# Reading a Nanobody Interface, One Replacement at a Time

## The target and the starting design

The target is a bacterial protein annotated as a histidine kinase/HSP90-like ATPase domain-containing protein. The binder is a nanobody, a single antibody domain that reaches its target mainly through three loops, CDR1, CDR2 and CDR3. Every structure and every binding outcome here is a computed estimate, still awaiting a test at the bench.

Target sequence: MTRHNHISLLPSLRERLRRDSAVPVSPSSSGMGVLLSYTGLVDGDMIAHLVQLAERALHHSPRTRKEVKRATFVLIEAIQNVLHHGHIDDRGDITLYLTLENTPLGYQLHCGNLMEEDTAAQLTERIGELNNLSHSELRKAYIDALCQGGQDVRFGNAGLGLISMAKRTAGPIEFESVPHESGLRMVTLTATIQG

Starting binder sequence: EVQLQESGGGLVQAGGSLRLSCAASGRNVDVMNLGWFRQAPGKEREFVAEITAFGDNTYYADSVKGRFTISRDNAKNTVYLQMNSLKPEDTAVYYCAAKLFLIRSSRYWGQGTQVTVSS

Backbone model:
Amino acid sequence: MTRHNHISLLPSLRERLRRDSAVPVSPSSSGMGVLLSYTGLVDGDMIAHLVQLAERALHHSPRTRKEVKRATFVLIEAIQNVLHHGHIDDRGDITLYLTLENTPLGYQLHCGNLMEEDTAAQLTERIGELNNLSHSELRKAYIDALCQGGQDVRFGNAGLGLISMAKRTAGPIEFESVPHESGLRMVTLTATIQG
Amino acid sequence: EVQLQESGGGLVQAGGSLRLSCAASGRNVDVMNLGWFRQAPGKEREFVAEITAFGDNTYYADSVKGRFTISRDNAKNTVYLQMNSLKPEDTAVYYCAAKLFLIRSSRYWGQGTQVTVSS
Repeated sequence: MTRHNHISLLPSLRERLRRDSAVPVSPSSSGMGVLLSYTGLVDGDMIAHLVQLAERALHHSPRTRKEVKRATFVLIEAIQNVLHHGHIDDRGDITLYLTLENTPLGYQLHCGNLMEEDTAAQLTERIGELNNLSHSELRKAYIDALCQGGQDVRFGNAGLGLISMAKRTAGPIEFESVPHESGLRMVTLTATIQG
Repeated sequence: EVQLQESGGGLVQAGGSLRLSCAASGRNVDVMNLGWFRQAPGKEREFVAEITAFGDNTYYADSVKGRFTISRDNAKNTVYLQMNSLKPEDTAVYYCAAKLFLIRSSRYWGQGTQVTVSS
């Protein structure tokens, strides 16, 4: 039964992943489709491994080196967003649901995780604010935060990664939050990267 | 573990130039942003410049914009700071910094290299 938006998407992602580890997915003959899917635990060490796998998959797609670099940056920031804001379960672990696709609109990155309701509400508001900033405004906000020791006065520590991601995406960052049966929110961040 | 080793500091006359280098090694350095901060005696450490992983963006503090240039050689994992038109106010210990963006907000720091600009 696929009644809820995020729940329906995440089971489909799990069906493409056979194991609790990163599994490259063979793209179609046109190079379109899912390039990398991952469902599993994530920590700071996993970022480099996922980036390495993603770069290999991206280099086999028909897009430019600039687009590959942008997608890699957005991947890093999205995973870091999960590490910073994701729900830490009773075992001390954070679960990441990740899909990287090559689509006619560009590369698309989908990141899903469980999150506390208040945190999900805060991120929804902050992402909305960032989606309204121009490129020059985003650059200024980033520099201001660096000059203040890495804290963004407007967005706090959590805002630097979101600013960096917003600077590299085509159009708005999509962020959805739905109730999860655990009493938490299932959140999904979607970013599109074009040349 | 990330290690950062600065070099190239020294004594220079006002209006002169110096080039600082920082060799970065360790896990994940190829996906880190690299940059420079400086600290004058009695002052807080302040941001100077940053270059992103893969080198696609650079950022500068207003006080150095137009005079300093940051660059990186990803094959060597080395970041450079070309400092031109140096002023006595640029006198400071310059620190190389690396950050895997967003995680823990902490930076890795080098030992620092002294830059002294005399009148």

Residues are counted straight along each chain.

The starting design sits mostly on target helices. CDR2 does much of the work: the binder's Phe54 lies against the target's Lys69, Thr72 and Phe73, Asp56 forms a salt bridge with the target's Arg168, and Tyr59 covers a patch from Arg139 to Lys167. In CDR3, Phe101 and Leu102 sit near the target's Glu77 and Gln80. CDR1 adds Val31 against the target's Ile76 and a salt bridge from Arg27 to the target's Asp45.

Each round tests one or two replacements on the baseline, the best design so far. Try to answer each question before reading on.

## CDR2 and CDR3: the first contacts

Round 1. In the baseline, the binder's Thr52 rests on the target's Phe73. Tyr59 contacts the target's Arg139, Tyr142, Ile143, Leu146 and Lys167, and also hydrogen-bonds to Lys167. Verdict on p.Thr52Gln/p.Tyr59Trp?

Prediction: Detrimental. The variant is expected to bind less well, and the baseline stays. The model finds no reliable placement for either new side chain, so the contacts cannot say which replacement does the harm.

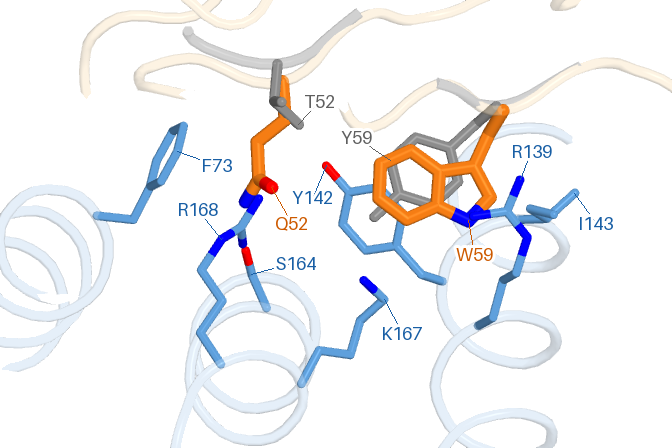
p.Tyr59Trp and p.Thr52Gln laid onto the earlier design's pose, with old side chains gray, new ones orange and target residues blue, among them Phe73, Tyr142, Lys167 and Arg168. Only one of the repeated predictions is pictured each time, with dashes for its possible hydrogen bonds; the text counts only contacts that most of the models share.

Round 2. The binder's Leu100 only grazes the target's Gln80. Its neighbor Phe101 lies against the target's Glu77 and Leu160, and its backbone hydrogen-bonds to Gln80. True or false: relative to the baseline, p.Leu100Tyr/p.Phe101Tyr would favor binding to the target.

Prediction: False; it would disfavor binding. The baseline is unchanged. Again no dependable pose emerges. Tyrosine is more polar than either residue it replaces, which may suit this stretch poorly, but the two effects cannot be separated.

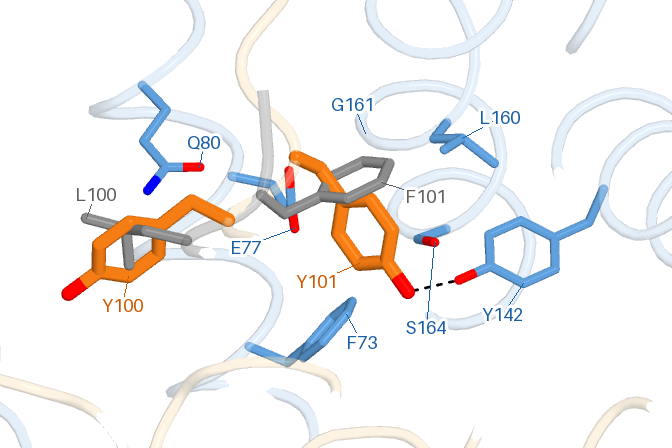
Close-up of p.Phe101Tyr and p.Leu100Tyr, with target residues including Phe73, Glu77, Gln80 and Leu160.

Round 3. This round returns to the binder's Tyr59, with its broad contact and its hydrogen bond to the target's Lys167, and to Phe101, beside the target's Glu77 and Leu160. If p.Tyr59Asp/p.Phe101Leu were adopted, would it be worth keeping for binding purposes?

Prediction: No, binding is expected to decline with it, and the baseline stays. The new contacts cannot be placed with confidence. Aspartate is much smaller than tyrosine and has no aromatic ring, so lost coverage at position 59 is a plausible cause, though the leucine at 101 arrives in the same step.

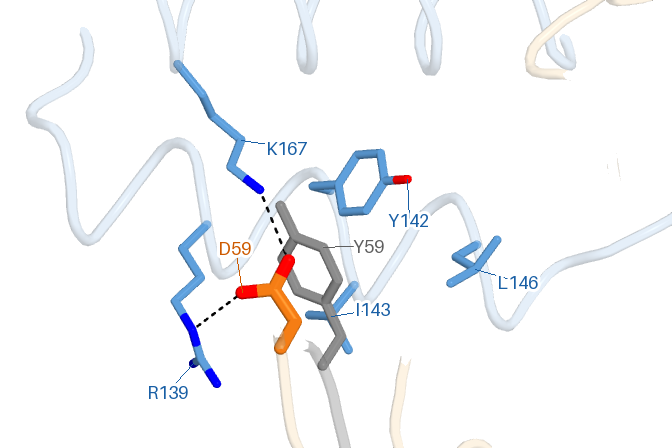
Close-up of p.Tyr59Asp, with the target's Arg139, Tyr142, Ile143, Leu146 and Lys167.

Round 4. The binder's Phe54 covers the target's Lys69, Thr72 and Phe73, and its backbone hydrogen-bonds to Lys69. Next to it, Gly55 makes no steady contact. If you can, please tell me: with the p.Phe54Leu/p.Gly55Asp variant, does the binder become less sticky toward the target?

Prediction: No, it becomes much stickier. Both replacements carry forward into a new baseline. Leu54 keeps its contact with the target's Thr72 and Phe73, and Asp55 forms a salt bridge with the target's Arg168. The whole pose also shifts: Thr52 now hydrogen-bonds to Arg168 and Lys99 to the target's Asn157, while the salt bridges from Arg27 and Asp56 disappear. Asp55's negative charge suits the positive Arg168, which probably helps, but the two replacements are not tested apart.

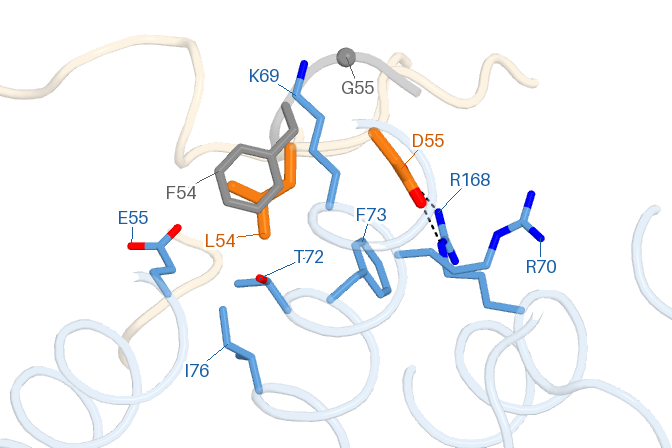
Close-up of p.Phe54Leu and p.Gly55Asp, with target residues including Lys69, Thr72, Phe73 and Arg168.

## The middle of CDR3: positions 101 and 102

Round 5. In the shifted pose, the binder's Phe101 touches the target's Phe73, Ile76 and Glu77. Leu102 sits against Ile76, and its backbone hydrogen-bonds to the target's Gln80. Verdict on p.Phe101Trp/p.Leu102Phe?

Prediction: Strongly detrimental. The baseline stays. Trp101 touches the target's Thr72 and Ile76 but leaves Phe73 and Glu77. Phe102 keeps the backbone hydrogen bond but loses Ile76. Tyr59 regains a hydrogen bond to the target's Lys167, while Lys99 loses its own to Asn157. The larger aromatic side chains may simply be too bulky here, though the pair leaves their shares unknown.

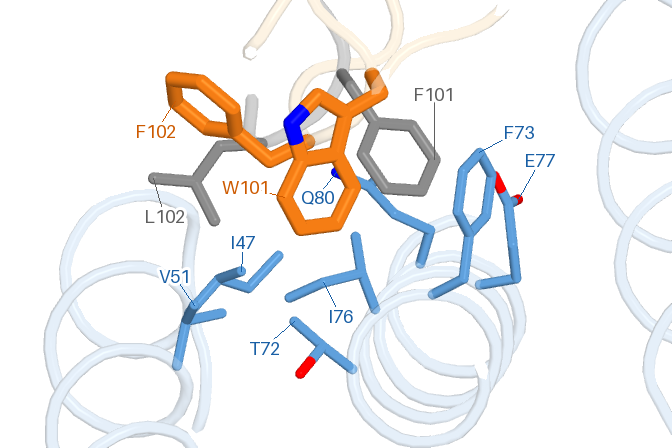
Close-up of p.Phe101Trp and p.Leu102Phe, with target residues including Phe73, Ile76, Glu77 and Gln80.

Round 6. Now position 101 changes alone, starting from the same Phe101 contacts with the target's Phe73, Ile76 and Glu77. True or false: relative to the baseline, p.Phe101Leu would favor binding to the target.

Prediction: True. Binding is expected to improve, and Leu101 joins the baseline. It still touches the target's Phe73 and Ile76, gives up Glu77, and gains a backbone hydrogen bond to Gln80. A smaller greasy side chain probably suits this spot. The same replacement was part of the losing pair in Round 3, but there it came with a change at Tyr59 and in a different pose.

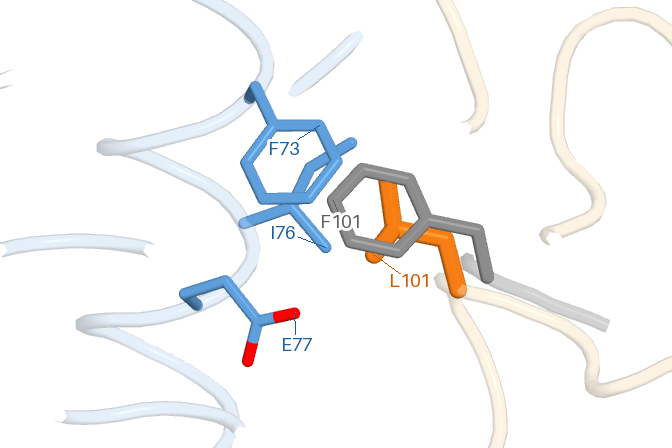
Close-up of p.Phe101Leu, with the target's Phe73, Ile76 and Glu77.

## CDR1, CDR2 and the far end of CDR3

Round 7. The binder's Asn33 makes only slight contact with the target's Phe73 and Tyr142. Tyr59 lies against the target's Arg139, Tyr142, Ile143 and Lys167. If p.Asn33Tyr/p.Tyr59Phe were adopted, would it be worth keeping for binding purposes?

Prediction: No, binding is expected to decline sharply with it. The baseline stays. Yet Tyr33 gains contact with the target's Phe73 and a hydrogen bond to Glu77, and Phe59 keeps all four of its neighbors. The contacts do not explain this result.

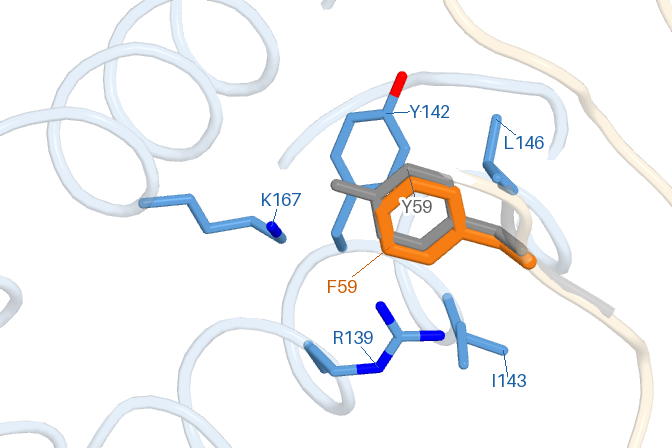
Close-up of p.Tyr59Phe, with the target's Arg139, Tyr142, Ile143, Leu146 and Lys167.

Round 8. The binder's Thr52 hydrogen-bonds to the target's Arg168. If you can, please tell me: with the p.Thr52Asn variant, does the binder become less sticky toward the target?

Prediction: Yes, much less sticky, so Thr52 remains. The model offers no trustworthy pose for Asn52. Asparagine is polar too, so loss of polarity is not the answer, and the cause stays open.

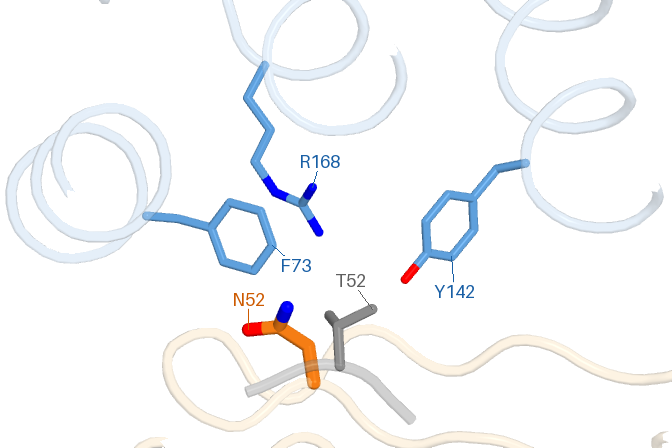
Close-up of p.Thr52Asn, with the target's Phe73, Tyr142 and Arg168.

Round 9. The binder's Glu50 hydrogen-bonds to the target's Tyr142 and also touches Leu146. At the far end of CDR3, Arg107's side chain hydrogen-bonds to the backbone of the target's Gly149. Verdict on p.Glu50Tyr/p.Arg107Asn?

Prediction: Detrimental, by a large margin. The baseline stays. Neither new residue can be placed reliably. Each replacement removes a charged side chain that had a hydrogen bond, a likely weakness, but the blame cannot be divided.

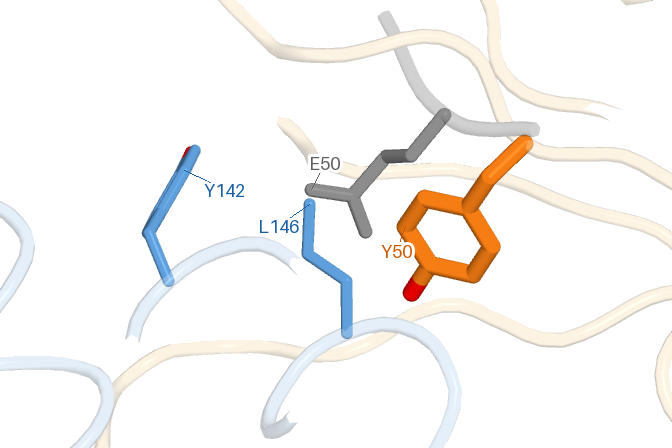
Close-up of p.Glu50Tyr, with the target's Tyr142 and Leu146.

## CDR3 again, with position 52

Round 10. The binder's Leu101 touches the target's Phe73 and Ile76, while Leu102 touches Ile47, Val51 and Ile76. Both backbones hydrogen-bond to the target's Gln80. True or false: relative to the baseline, p.Leu101Glu/p.Leu102Tyr would favor binding to the target.

Prediction: False; it would strongly disfavor binding. The baseline stays. Glu101 keeps only Phe73 and sits near the target's Glu77, where two negative charges likely repel. Tyr102 touches Ala48 and Ile76. Both backbone hydrogen bonds are gone, as is Thr52's bond to Arg168.

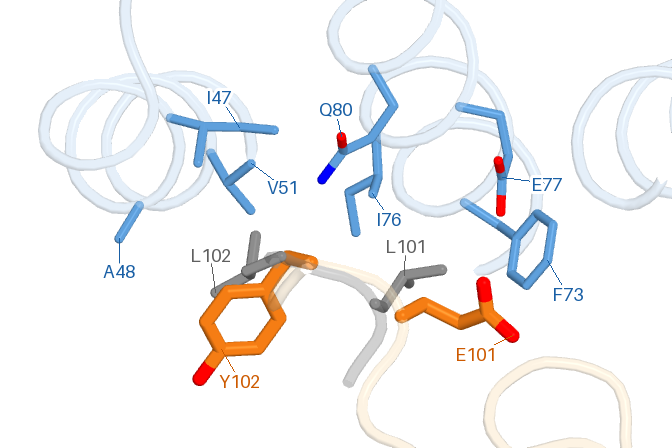
Close-up of p.Leu102Tyr and p.Leu101Glu, with target residues including Ile47, Phe73, Ile76, Glu77 and Gln80.

Round 11. The binder's Thr52 hydrogen-bonds to the target's Arg168. Arg104 forms a salt bridge with the target's Glu77 and lies against Gln80 and His84. If p.Thr52Ser/p.Arg104Ser were adopted, would it be worth keeping for binding purposes?

Prediction: No, binding is expected to decline greatly with it. The baseline stays. Ser52 has only faint contact with Arg168, and Ser104 only faint contact with Gln80. Serine has no charge to pair with Glu77, a probable part of the loss.

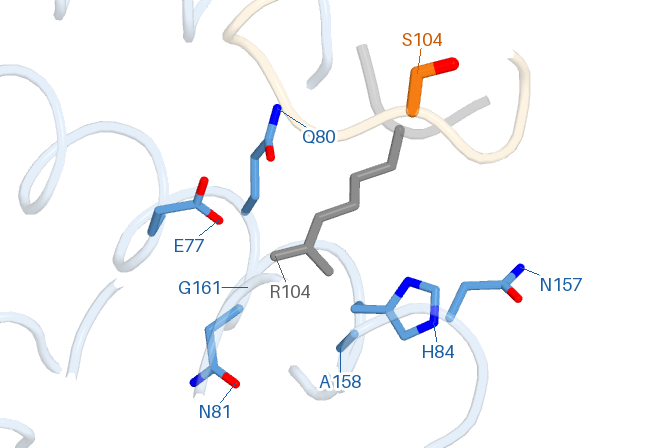
Close-up of p.Arg104Ser, with target residues including Glu77, Gln80 and His84.

Round 12. Position 104 now changes alone, from the same arginine with its salt bridge to the target's Glu77. If you can, please tell me: with the p.Arg104Gly variant, does the binder become less sticky toward the target?

Prediction: Yes, far less sticky. Arg104 stays in the baseline. Gly104 keeps only a slight touch on the target's Gln80. Losing the arginine is enough by itself for a large predicted drop, probably because its charge and reach both go.

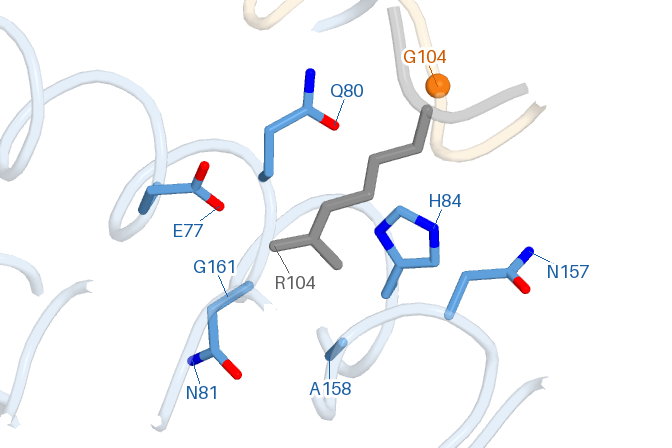
Close-up of p.Arg104Gly, with target residues including Glu77, Gln80 and His84.

## CDR1 and the start of CDR3

Round 13. In the current pose, the binder's Val31 has no steady contact, and Lys99 only brushes the target's Asn157. Verdict on p.Val31Tyr/p.Lys99Arg?

Prediction: Beneficial. Both replacements carry forward. Tyr31 touches the target's Val51, Glu55 and Ile76 and hydrogen-bonds to Glu55. Arg99 hydrogen-bonds to the target's Tyr142 and touches Leu160. Two nearly idle positions gain contacts, which likely helps, though their shares are not separated.

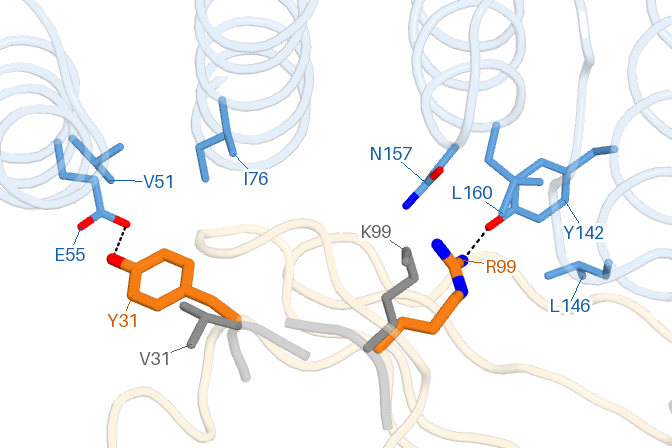
Close-up of p.Lys99Arg and p.Val31Tyr, with target residues including Val51, Glu55, Tyr142 and Leu160.

Round 14. The binder's new Arg99 holds its hydrogen bond to the target's Tyr142 and its contact with Leu160. True or false: relative to the baseline, p.Arg99Phe would favor binding to the target.

Prediction: False; it would strongly disfavor binding. Arg99 stays. Phe99 has no reliable pose, but its side chain cannot form hydrogen bonds, so losing the link to Tyr142 is a likely factor.

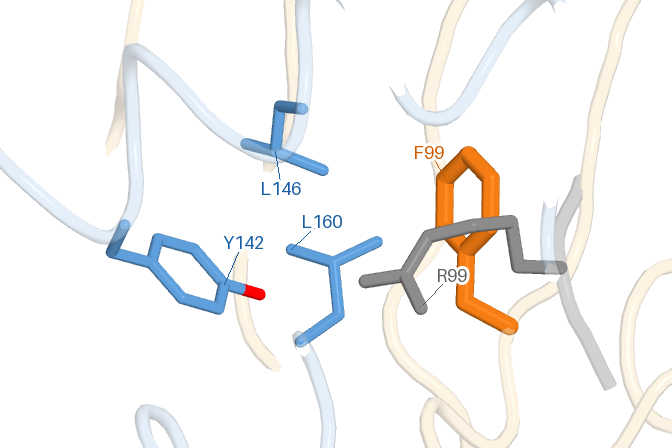
Close-up of p.Arg99Phe, with the target's Tyr142, Leu146 and Leu160.

## CDR2: position 52 alone

Round 15. The binder's Thr52 still hydrogen-bonds to the target's Arg168. If p.Thr52Phe were adopted, would it be worth keeping for binding purposes?

Prediction: No, binding is expected to decline with it, and the baseline stays. Phe52 touches the target's Phe73, Tyr142, Ser164 and Arg168, and Leu54 gains a backbone hydrogen bond to Lys69. More contact does not rescue the design; the lost hydrogen bond to Arg168 may be part of the reason.

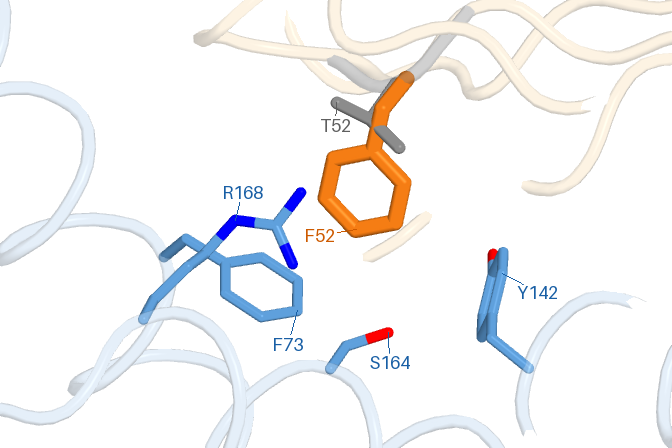
Close-up of p.Thr52Phe, with the target's Phe73, Tyr142, Ser164 and Arg168.

## The final design and what this target wants

The best design is the baseline left by Round 13. It carries p.Val31Tyr, p.Phe54Leu, p.Gly55Asp, p.Lys99Arg and p.Phe101Leu, and is predicted to bind far better than the starting design.

Final binder sequence: EVQLQESGGGLVQAGGSLRLSCAASGRNVDYMNLGWFRQAPGKEREFVAEITALDDNTYYADSVKGRFTISRDNAKNTVYLQMNSLKPEDTAVYYCAARLLLIRSSRYWGQGTQVTVSS

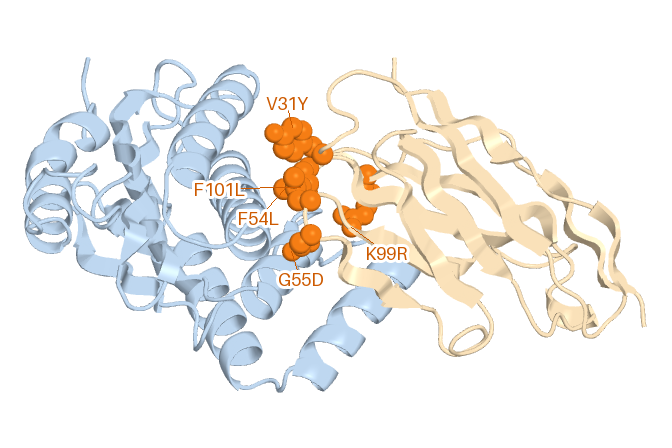
The whole final complex, with the target pale blue, the binder pale orange and the side chains that differ from the start shown as orange spheres.

The predictions favor a binder that matches charge with charge at the edges and keeps modest greasy side chains in the middle. The target's Arg168 calls for a negative partner, as at Asp55, and its Glu77 for a positive one. Arg104 fills that second role, and both replacements tried there are expected to cost a great deal, although the serine came with a change at Thr52.

Between them, near the target's Phe73 and Ile76, leucine is favored at position 101. Tyrosine, tryptophan and glutamate all fare worse there, though each came with a second change. Leu102 is also best left alone, with the same caution.

Position 52 favors threonine: asparagine and phenylalanine lose on their own, and glutamine and serine lose in pairs. Arginine at 99 is clearly preferred to phenylalanine, while Tyr31 looks useful but was never tested apart from Arg99. Tyr59 and Glu50 are sensible to keep, although every change there came with another.

What to avoid, then, is a negative charge beside Glu77, the loss of Arg104, and the assumption that a bigger side chain or a longer list of contacts must bring stronger predicted binding.